Minibinder design against Eubacteriales dihydrofolate reductase

This site on dihydrofolate reductase from Eubacteriales poses a problem of mixed chemistry. Its strands and loops set aromatic rings among small polar groups and charges of both signs, so a binder has to cover greasy surface without leaving polar atoms stranded. The starting design is a 65-residue minibinder that meets the site with two helices.

Target sequence: MNAIVACDSTWGIGYCGQLQKPISADLKRFKELTLGKVIIYGRLTMSTHPGEKPLPGRHNIVLTSDPDFYVEGAIVAHSVAEVLQYVKELKRKENLTDDDFFVTGGSSVYGQFLEYTNRIYVTQHFQNYPSDCDFPNLDSNPNFKLSSVGEWQEEEGSYFRYLTYERKTIA

Starting binder: MSKRMIELEKEYRRVFQEQVEANQKAREAKKRGDFKKYEEYMKKKDELFKELGKIIKKAMAEQKK

In silico complex, binder last:
Amino acid sequence: MNAIVACDSTWGIGYCGQLQKPISADLKRFKELTLGKVIIYGRLTMSTHPGEKPLPGRHNIVLTSDPDFYVEGAIVAHSVAEVLQYVKELKRKENLTDDDFFVTGGSSVYGQFLEYTNRIYVTQHFQNYPSDCDFPNLDSNPNFKLSSVGEWQEEEGSYFRYLTYERKTIA
Amino acid sequence: MSKRMIELEKEYRRVFQEQVEANQKAREAKKRGDFKKYEEYMKKKDELFKELGKIIKKAMAEQKK
Repeated sequence: MNAIVACDSTWGIGYCGQLQKPISADLKRFKELTLGKVIIYGRLTMSTHPGEKPLPGRHNIVLTSDPDFYVEGAIVAHSVAEVLQYVKELKRKENLTDDDFFVTGGSSVYGQFLEYTNRIYVTQHFQNYPSDCDFPNLDSNPNFKLSSVGEWQEEEGSYFRYLTYERKTIA
Repeated sequence: MSKRMIELEKEYRRVFQEQVEANQKAREAKKRGDFKKYEEYMKKKDELFKELGKIIKKAMAEQKK
């Protein structure tokens, strides 16, 4: 499966309970990558969505330990094993492949699915805001390589670029 | 990617790695109560951030060629 993450200049992904300032280019790229596909995320990530709801036009899998949690428009899973079972079912039912699944956060969910993740789409922001949640440092992970480095871009005084990391193939 | 862009990216990645390390050391110092080291590493983190900004501007100028 894939992951999608936006991070700062130190792998920071957010300050818990506070929204990062989005840029329109990054939101557009997220939509282009995920429409018609499957996104996997925790309840805290859902709170950053418009209306604090599952995103339209995608299959949504919400991972939570709360056995009583329900939200209309999403599959609710209570463990990594349950998510992987829904992944298997969606692959068969919807004729999908591993490349159609995207982990979208937060920090705990990225960490739990990293071993199942083969490609990571990174938006690297040049910013130094306070952060208490990180994405794992992929540059120190021997299982991943930087496979694509996009050009630096600017939107409203903010610099950013797109990186892609891929899991190294096993001989 | 041009030879100049490859060199700028190598420099960026070196400085970026140094900033990540400074940030981690600052967090460790704060956790153990060593506020003198915390301030030292936070200053280094800020200096490295400014270096990254200079590299980004050089890279953007090169991209336009």

All structures and effects on binding are a prediction model's estimates, presumably sensible but never measured. Below, S9, T10, W11 and residues numbered above 100 belong to the target, and all others to the binder. Each mutant is built on and compared with the reference, meaning the best design so far, initially the starting binder.

1. E9R, K45I, F49Y and M60L together are expected to reduce affinity sharply. The mutant cannot be placed reliably, so its contacts are unknown. In the reference, E9 forms a salt bridge with target R161, and an arginine here would plausibly repel that partner. F49 and M60 also lie in the interface, leaving the cause uncertain.

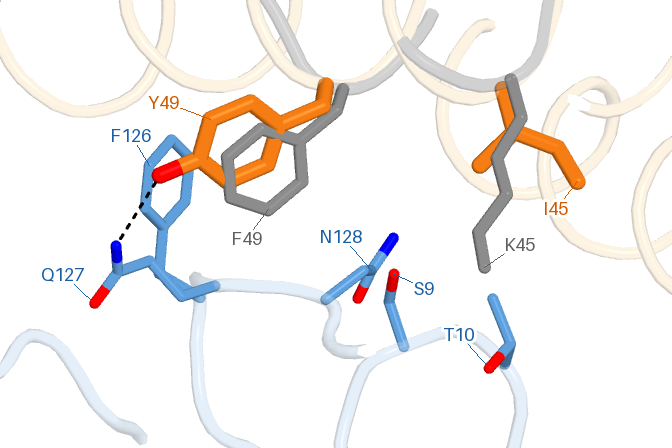
F49Y and K45I near target S9, T10, F126 and N128, with old side chains gray, new ones orange and target residues blue. Only one of the repeated predictions is pictured each time, with dashes for its possible hydrogen bonds; only those that persist from model to model count as bonds in the text.

2. With Y12R and R13F, the modelled interaction gets much weaker, again without a dependable pose. Y12 normally rests against target W152 and R161, while R13 pairs with D139. The changes probably bring a positive charge beside R161 and deprive D139 of its partner.

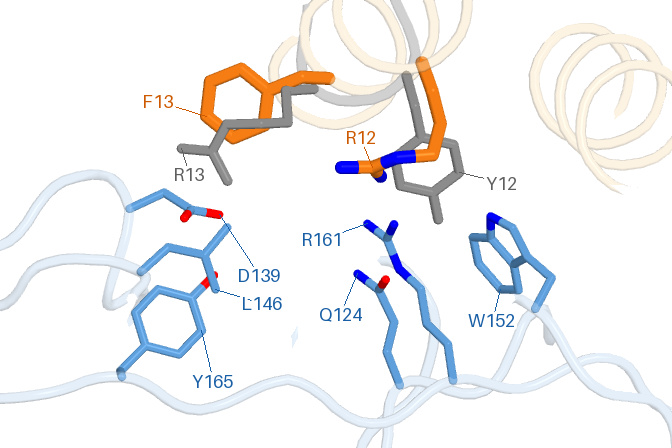
Y12R and R13F with target D139, L146, W152 and R161.

3. Combining E9L, F16W, K45Q and Q63R brings a large predicted loss of affinity. No trustworthy complex emerges to explain it. Leucine cannot keep the salt bridge to target R161, and tryptophan may be too bulky for the place F16 occupies against S9 and W11.

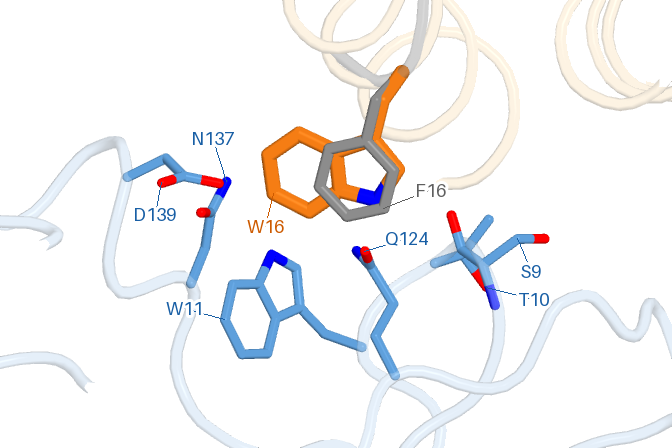
F16W, overlaid on the reference pose, with target S9, T10 and W11.

4. F16L, N23E, G53L and A59M weaken the modelled interaction. On helix 1, L16 keeps target S9 but loses W11, and E23 lets go of T10. On helix 2, L53 gains packing against F126 and Y159, and M59 against W152, which apparently does not make up for the losses.

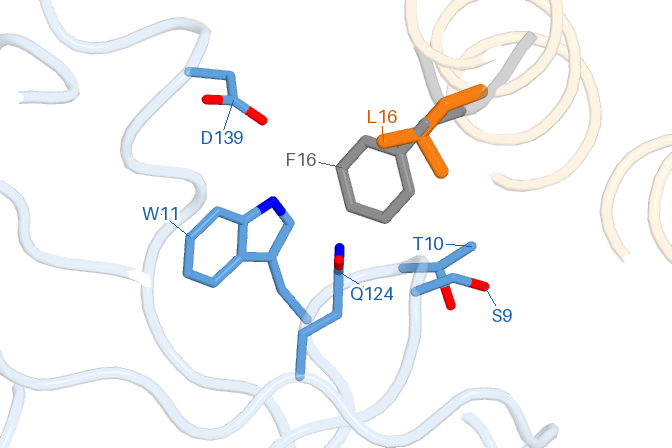
F16L beside target S9, T10 and W11.

5. The mutant with R13D, Q19Y, L52A and A59V is expected to bind far more weakly. D13 gives up the salt bridge to target D139, which it may now repel, and Y19 loses the hydrogen bond to S9. E9 and Y12 also part from R161, suggesting a disturbance along helix 1.

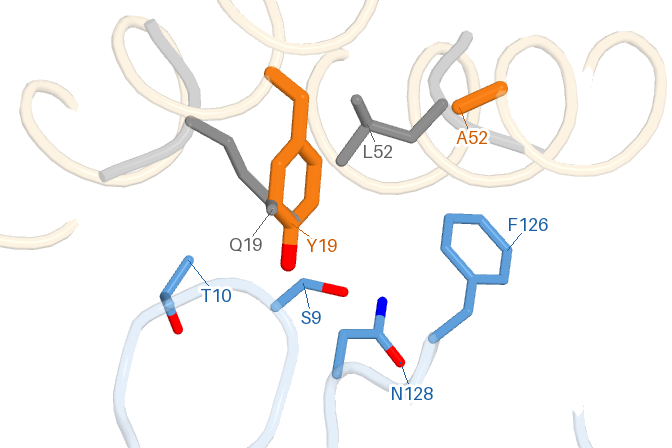
Q19Y and L52A with target S9, T10 and F126.

6. Predicted affinity falls steeply with Q17I, Q19T, R27K and L52F. K27 preserves the arginine's links to target S131 and D134, but the shorter T19 loses the S9 hydrogen bond. F52 reaches S9 while F49 leaves it and I56 leaves Y159, possibly through crowding. The contacts do not readily account for so large a drop.

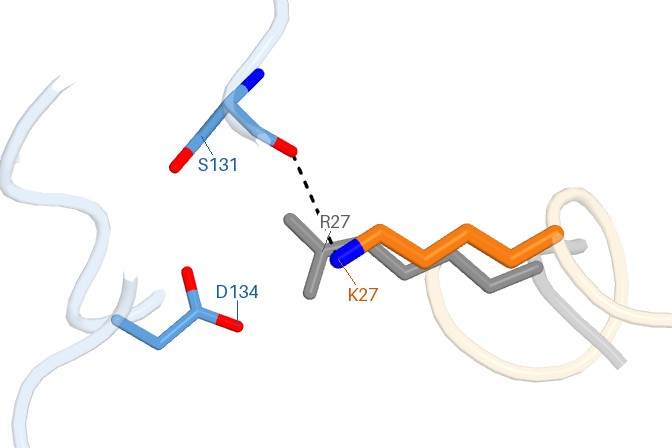
R27K facing target S131 and D134.

7. Y12F and Q19H are expected to enhance affinity, and this mutant becomes the reference. F12 still lies against target W152 and R161, so the tyrosine hydroxyl seems unnecessary. H19 keeps the S9 hydrogen bond and T10 contact while adding packing against S9, as suits a flat polar ring. Either change could supply the gain.

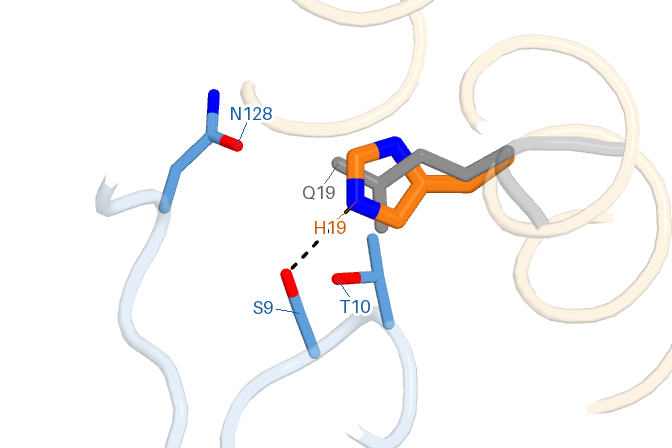
Q19H near target S9, T10 and N128.

8. After H19D and K57L, the modelled interaction is weaker. D19 retains target T10 but loses S9, and binder K45 and D46 both lose hydrogen bonds to N128. Position 57 only grazes Y159 before and after, which makes the short, charged aspartate the likelier cause.

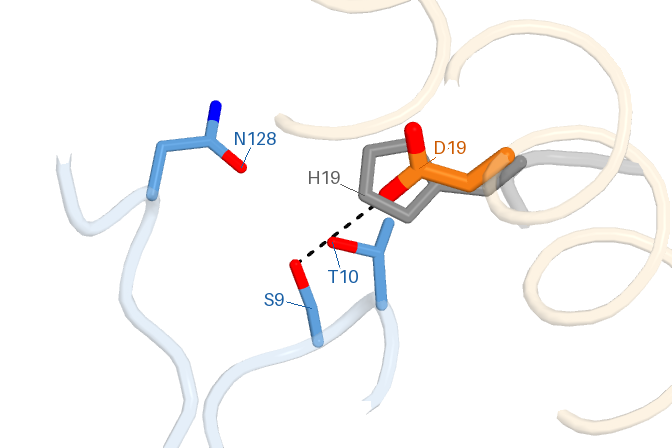
H19D near target S9, T10 and N128.

9. F12L with I56T is expected to reduce affinity greatly. L12 hardly reaches target W152 and R161, and T56 keeps W152 but loses F126 and Y159. Both changes withdraw nonpolar surface from the target's aromatic patch, a likely reason for the drop.

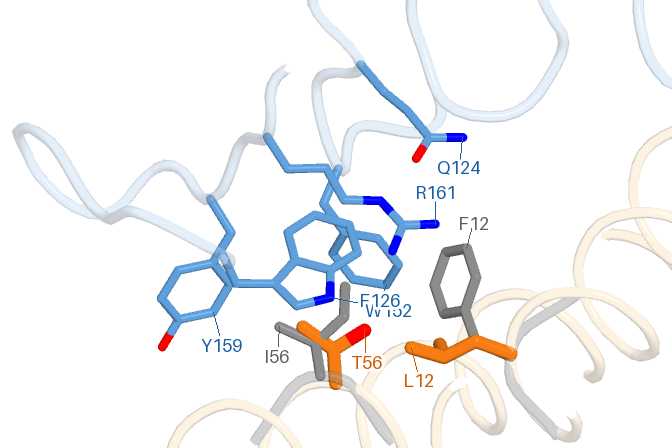
I56T and F12L among target F126, W152, Y159 and R161.

10. With F16H, N23H, Q24F and A59Q, the modelled interaction gets stronger, and all four pass into the new reference. H16 trades packing against target S9 and W11 for a hydrogen bond to the S9 backbone, while H23 stays on T10. F24 adds a contact with D134, and Q59 both packs against and hydrogen-bonds to W152, which alanine scarcely reaches. Better polar pairing and wider coverage may both help, but no single change can be credited.

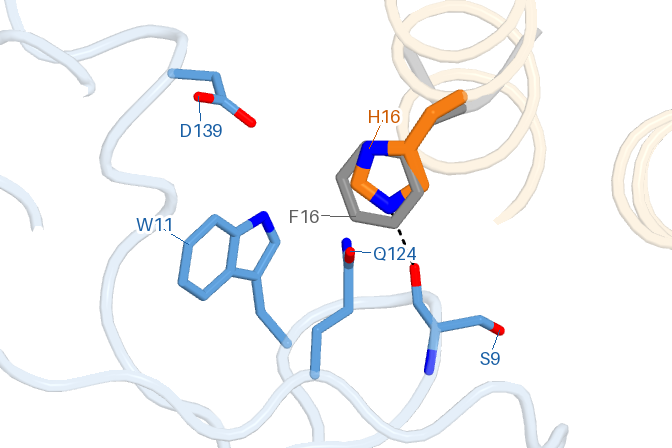
F16H with target S9, W11, Q124 and D139.

11. H19N and D46H leave predicted affinity about level, so the reference stands. N19 only brushes target S9 and T10, and H46 drops a marginal contact with N128. The hydrogen bond from H19 therefore looks dispensable here, though new packing of V20 against T10 may compensate.

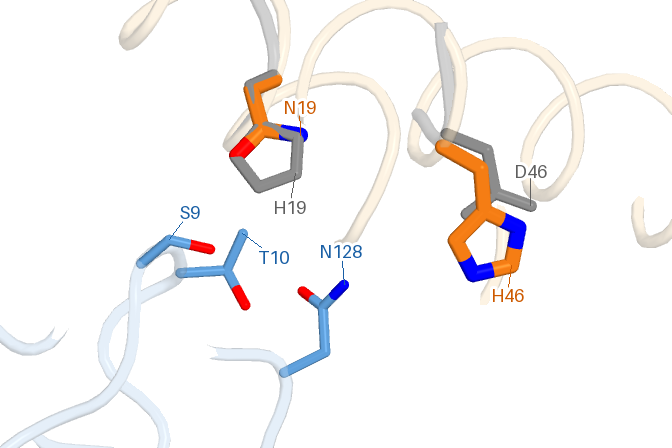
H19N and D46H with target S9, T10 and N128.

12. F12E and I56V are expected to reduce affinity. E12 forms a salt bridge with target R161, but E9 loses its own, and the ring's packing against W152 disappears. The shorter V56 no longer reaches Y159. The mutant seems to give up packing merely to exchange one ion pair for another.

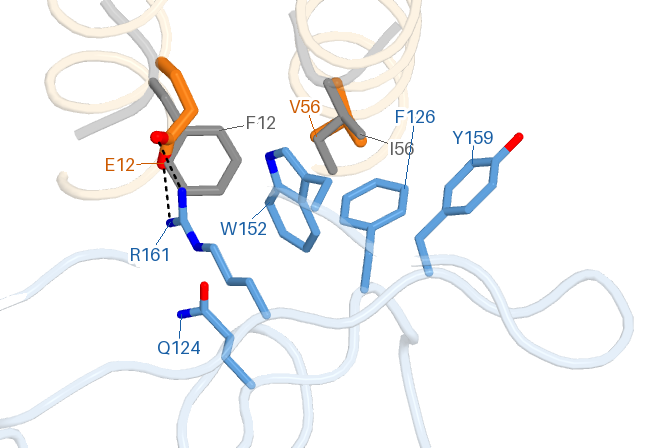
I56V and F12E among target F126, W152, Y159 and R161.

13. Pairing H23K with R27H makes little difference to the modelled interaction, and neither is kept. H27 loses the arginine's hydrogen bond to the target S131 backbone and its salt bridge with D134, but K23 picks up both. A positive charge can apparently do this job from either of two neighbouring helical turns.

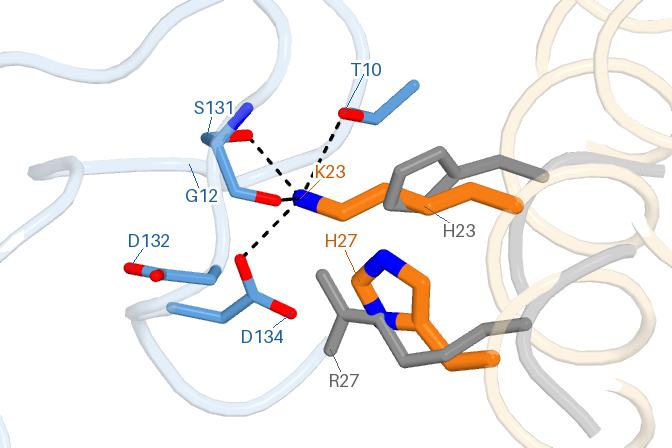
H23K and R27H with target T10, S131 and D134.

14. Expected affinity holds roughly steady with F49N and I56L, which are not carried forward. L56 covers target F126, W152 and Y159 just as isoleucine does. N49 sheds nearly all of the phenylalanine's packing, and H19 leaves S9 and T10, so these contacts may matter less than their extent suggests.

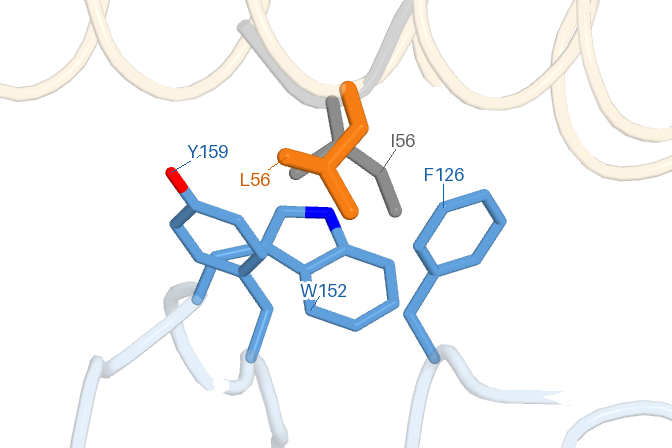
I56L against target F126, W152 and Y159.

15. R27Y and Q63K make the modelled interaction weaker. Y27 loses the links to target S131 and D134, and this time no neighbour takes them over. K63 gains a salt bridge with E151 but gives up both its packing and its backbone hydrogen bond at W152. The new ion pair seems insufficient compensation.

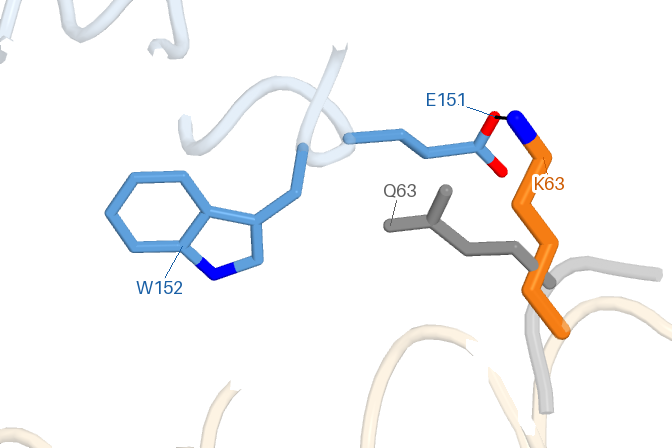
Q63K beside target E151 and W152.

16. A large fall in predicted affinity follows F12I, V20N, D46N and Q59E. I12 makes only glancing contact with target W152 and R161, and N20 swaps W11 packing for a hydrogen bond to the S9 backbone. E59 loses its hydrogen bond to W152 and Q63 its packing there, so poorer coverage of that tryptophan is a plausible cause.

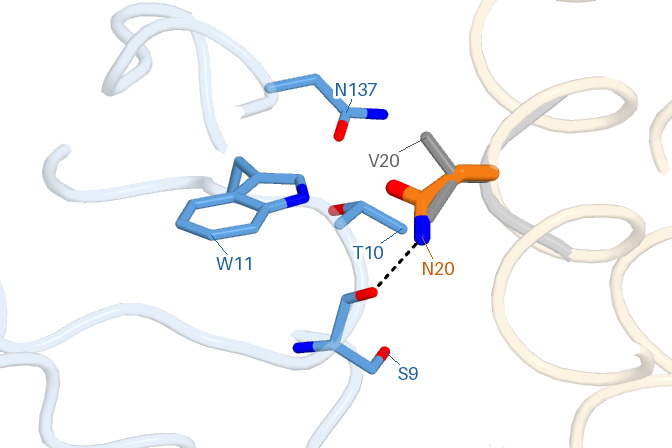
V20N near target S9, T10 and W11.

17. E9W and D46A are expected to lower affinity. Binder W9 lies against target V149 and R161 but cannot replace the glutamate's salt bridge. Since A46 removes only a faint contact with N128, the missing charge pair is the more probable explanation.

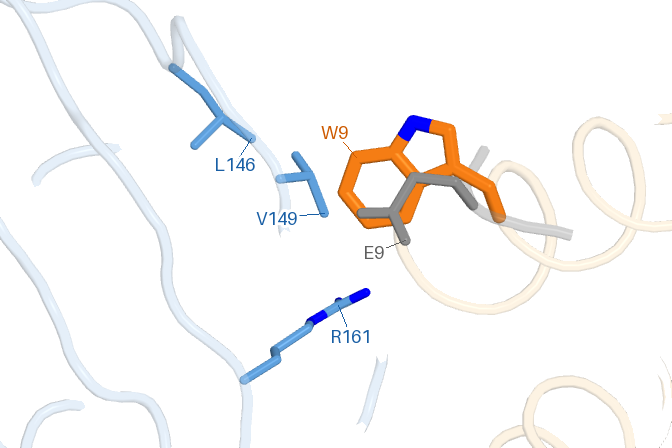
E9W with target L146, V149 and R161.

18. With F49M and M60K, the modelled interaction is about as strong as before, and the reference is retained. M49 keeps target S9, F126 and Q127 while losing N128. K60 still rests on W152 and Y159, presumably using its hydrocarbon stem much as methionine does.

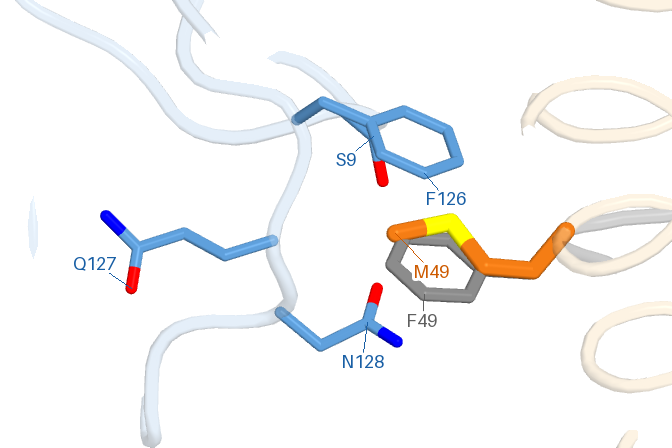
F49M with target S9, F126, Q127 and N128.

19. F12L, F24D, F49Q and L52Q are expected to cut affinity severely. L12 keeps target W152 but loses R161, and D24 puts a negative charge close to D134. Q49 and Q52 both contact F126, though position 49 loses its other partners. Given the earlier tolerance at 49, the lost ring at 12 and repulsion at 24 are stronger suspects.

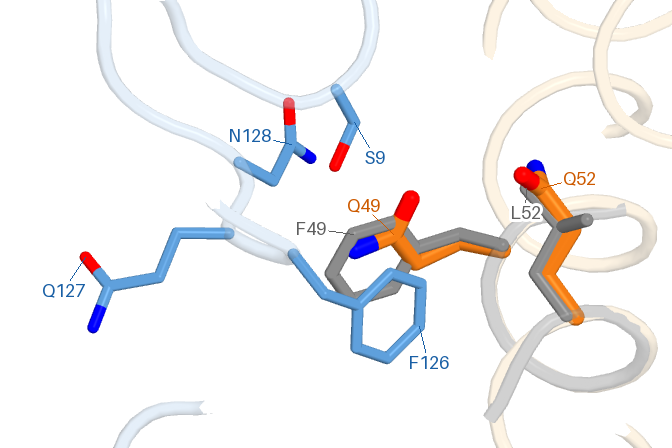
F49Q and L52Q with target S9, F126, Q127 and N128.

The best design overall is mutant 10, which carries Y12F, F16H, Q19H, N23H, Q24F and A59Q relative to the start. It is predicted to bind more strongly than the starting design, with a confidently modelled interface.

Final binder: MSKRMIELEKEFRRVHQEHVEAHFKAREAKKRGDFKKYEEYMKKKDELFKELGKIIKKQMAEQKK

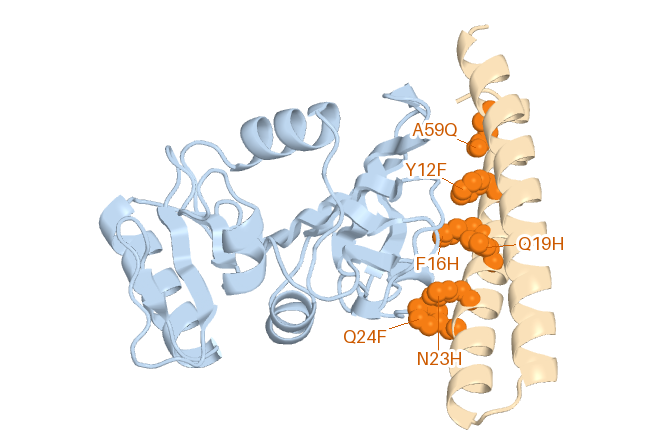
The final complex, with the target pale blue, the binder pale orange and side chains that differ from the start as orange spheres.

Because every mutant combines changes, the preferences of single positions are inferences. At the target's aromatic patch, the predictions favor phenylalanine at binder position 12, against W152 and R161, and isoleucine or leucine at 56, spanning F126, W152 and Y159. Glutamines at 59 and 63 add hydrogen bonds to W152. Around target S9, T10 and W11, they favor histidines at 16, 19 and 23 with valine at 20, although 19 can vary. Positions 49 and 60 also tolerate some substitutions.

The predictions further favor matched charges: glutamate at 9 for target R161, arginine at 13 for D139, and arginine at 27 or lysine at 23 for S131 and D134, with phenylalanine nearby at 24. They argue against a nonaromatic residue at 12, a smaller or polar one at 56, a salt bridge removed without replacement, and like charges beside R161, D139 or D134.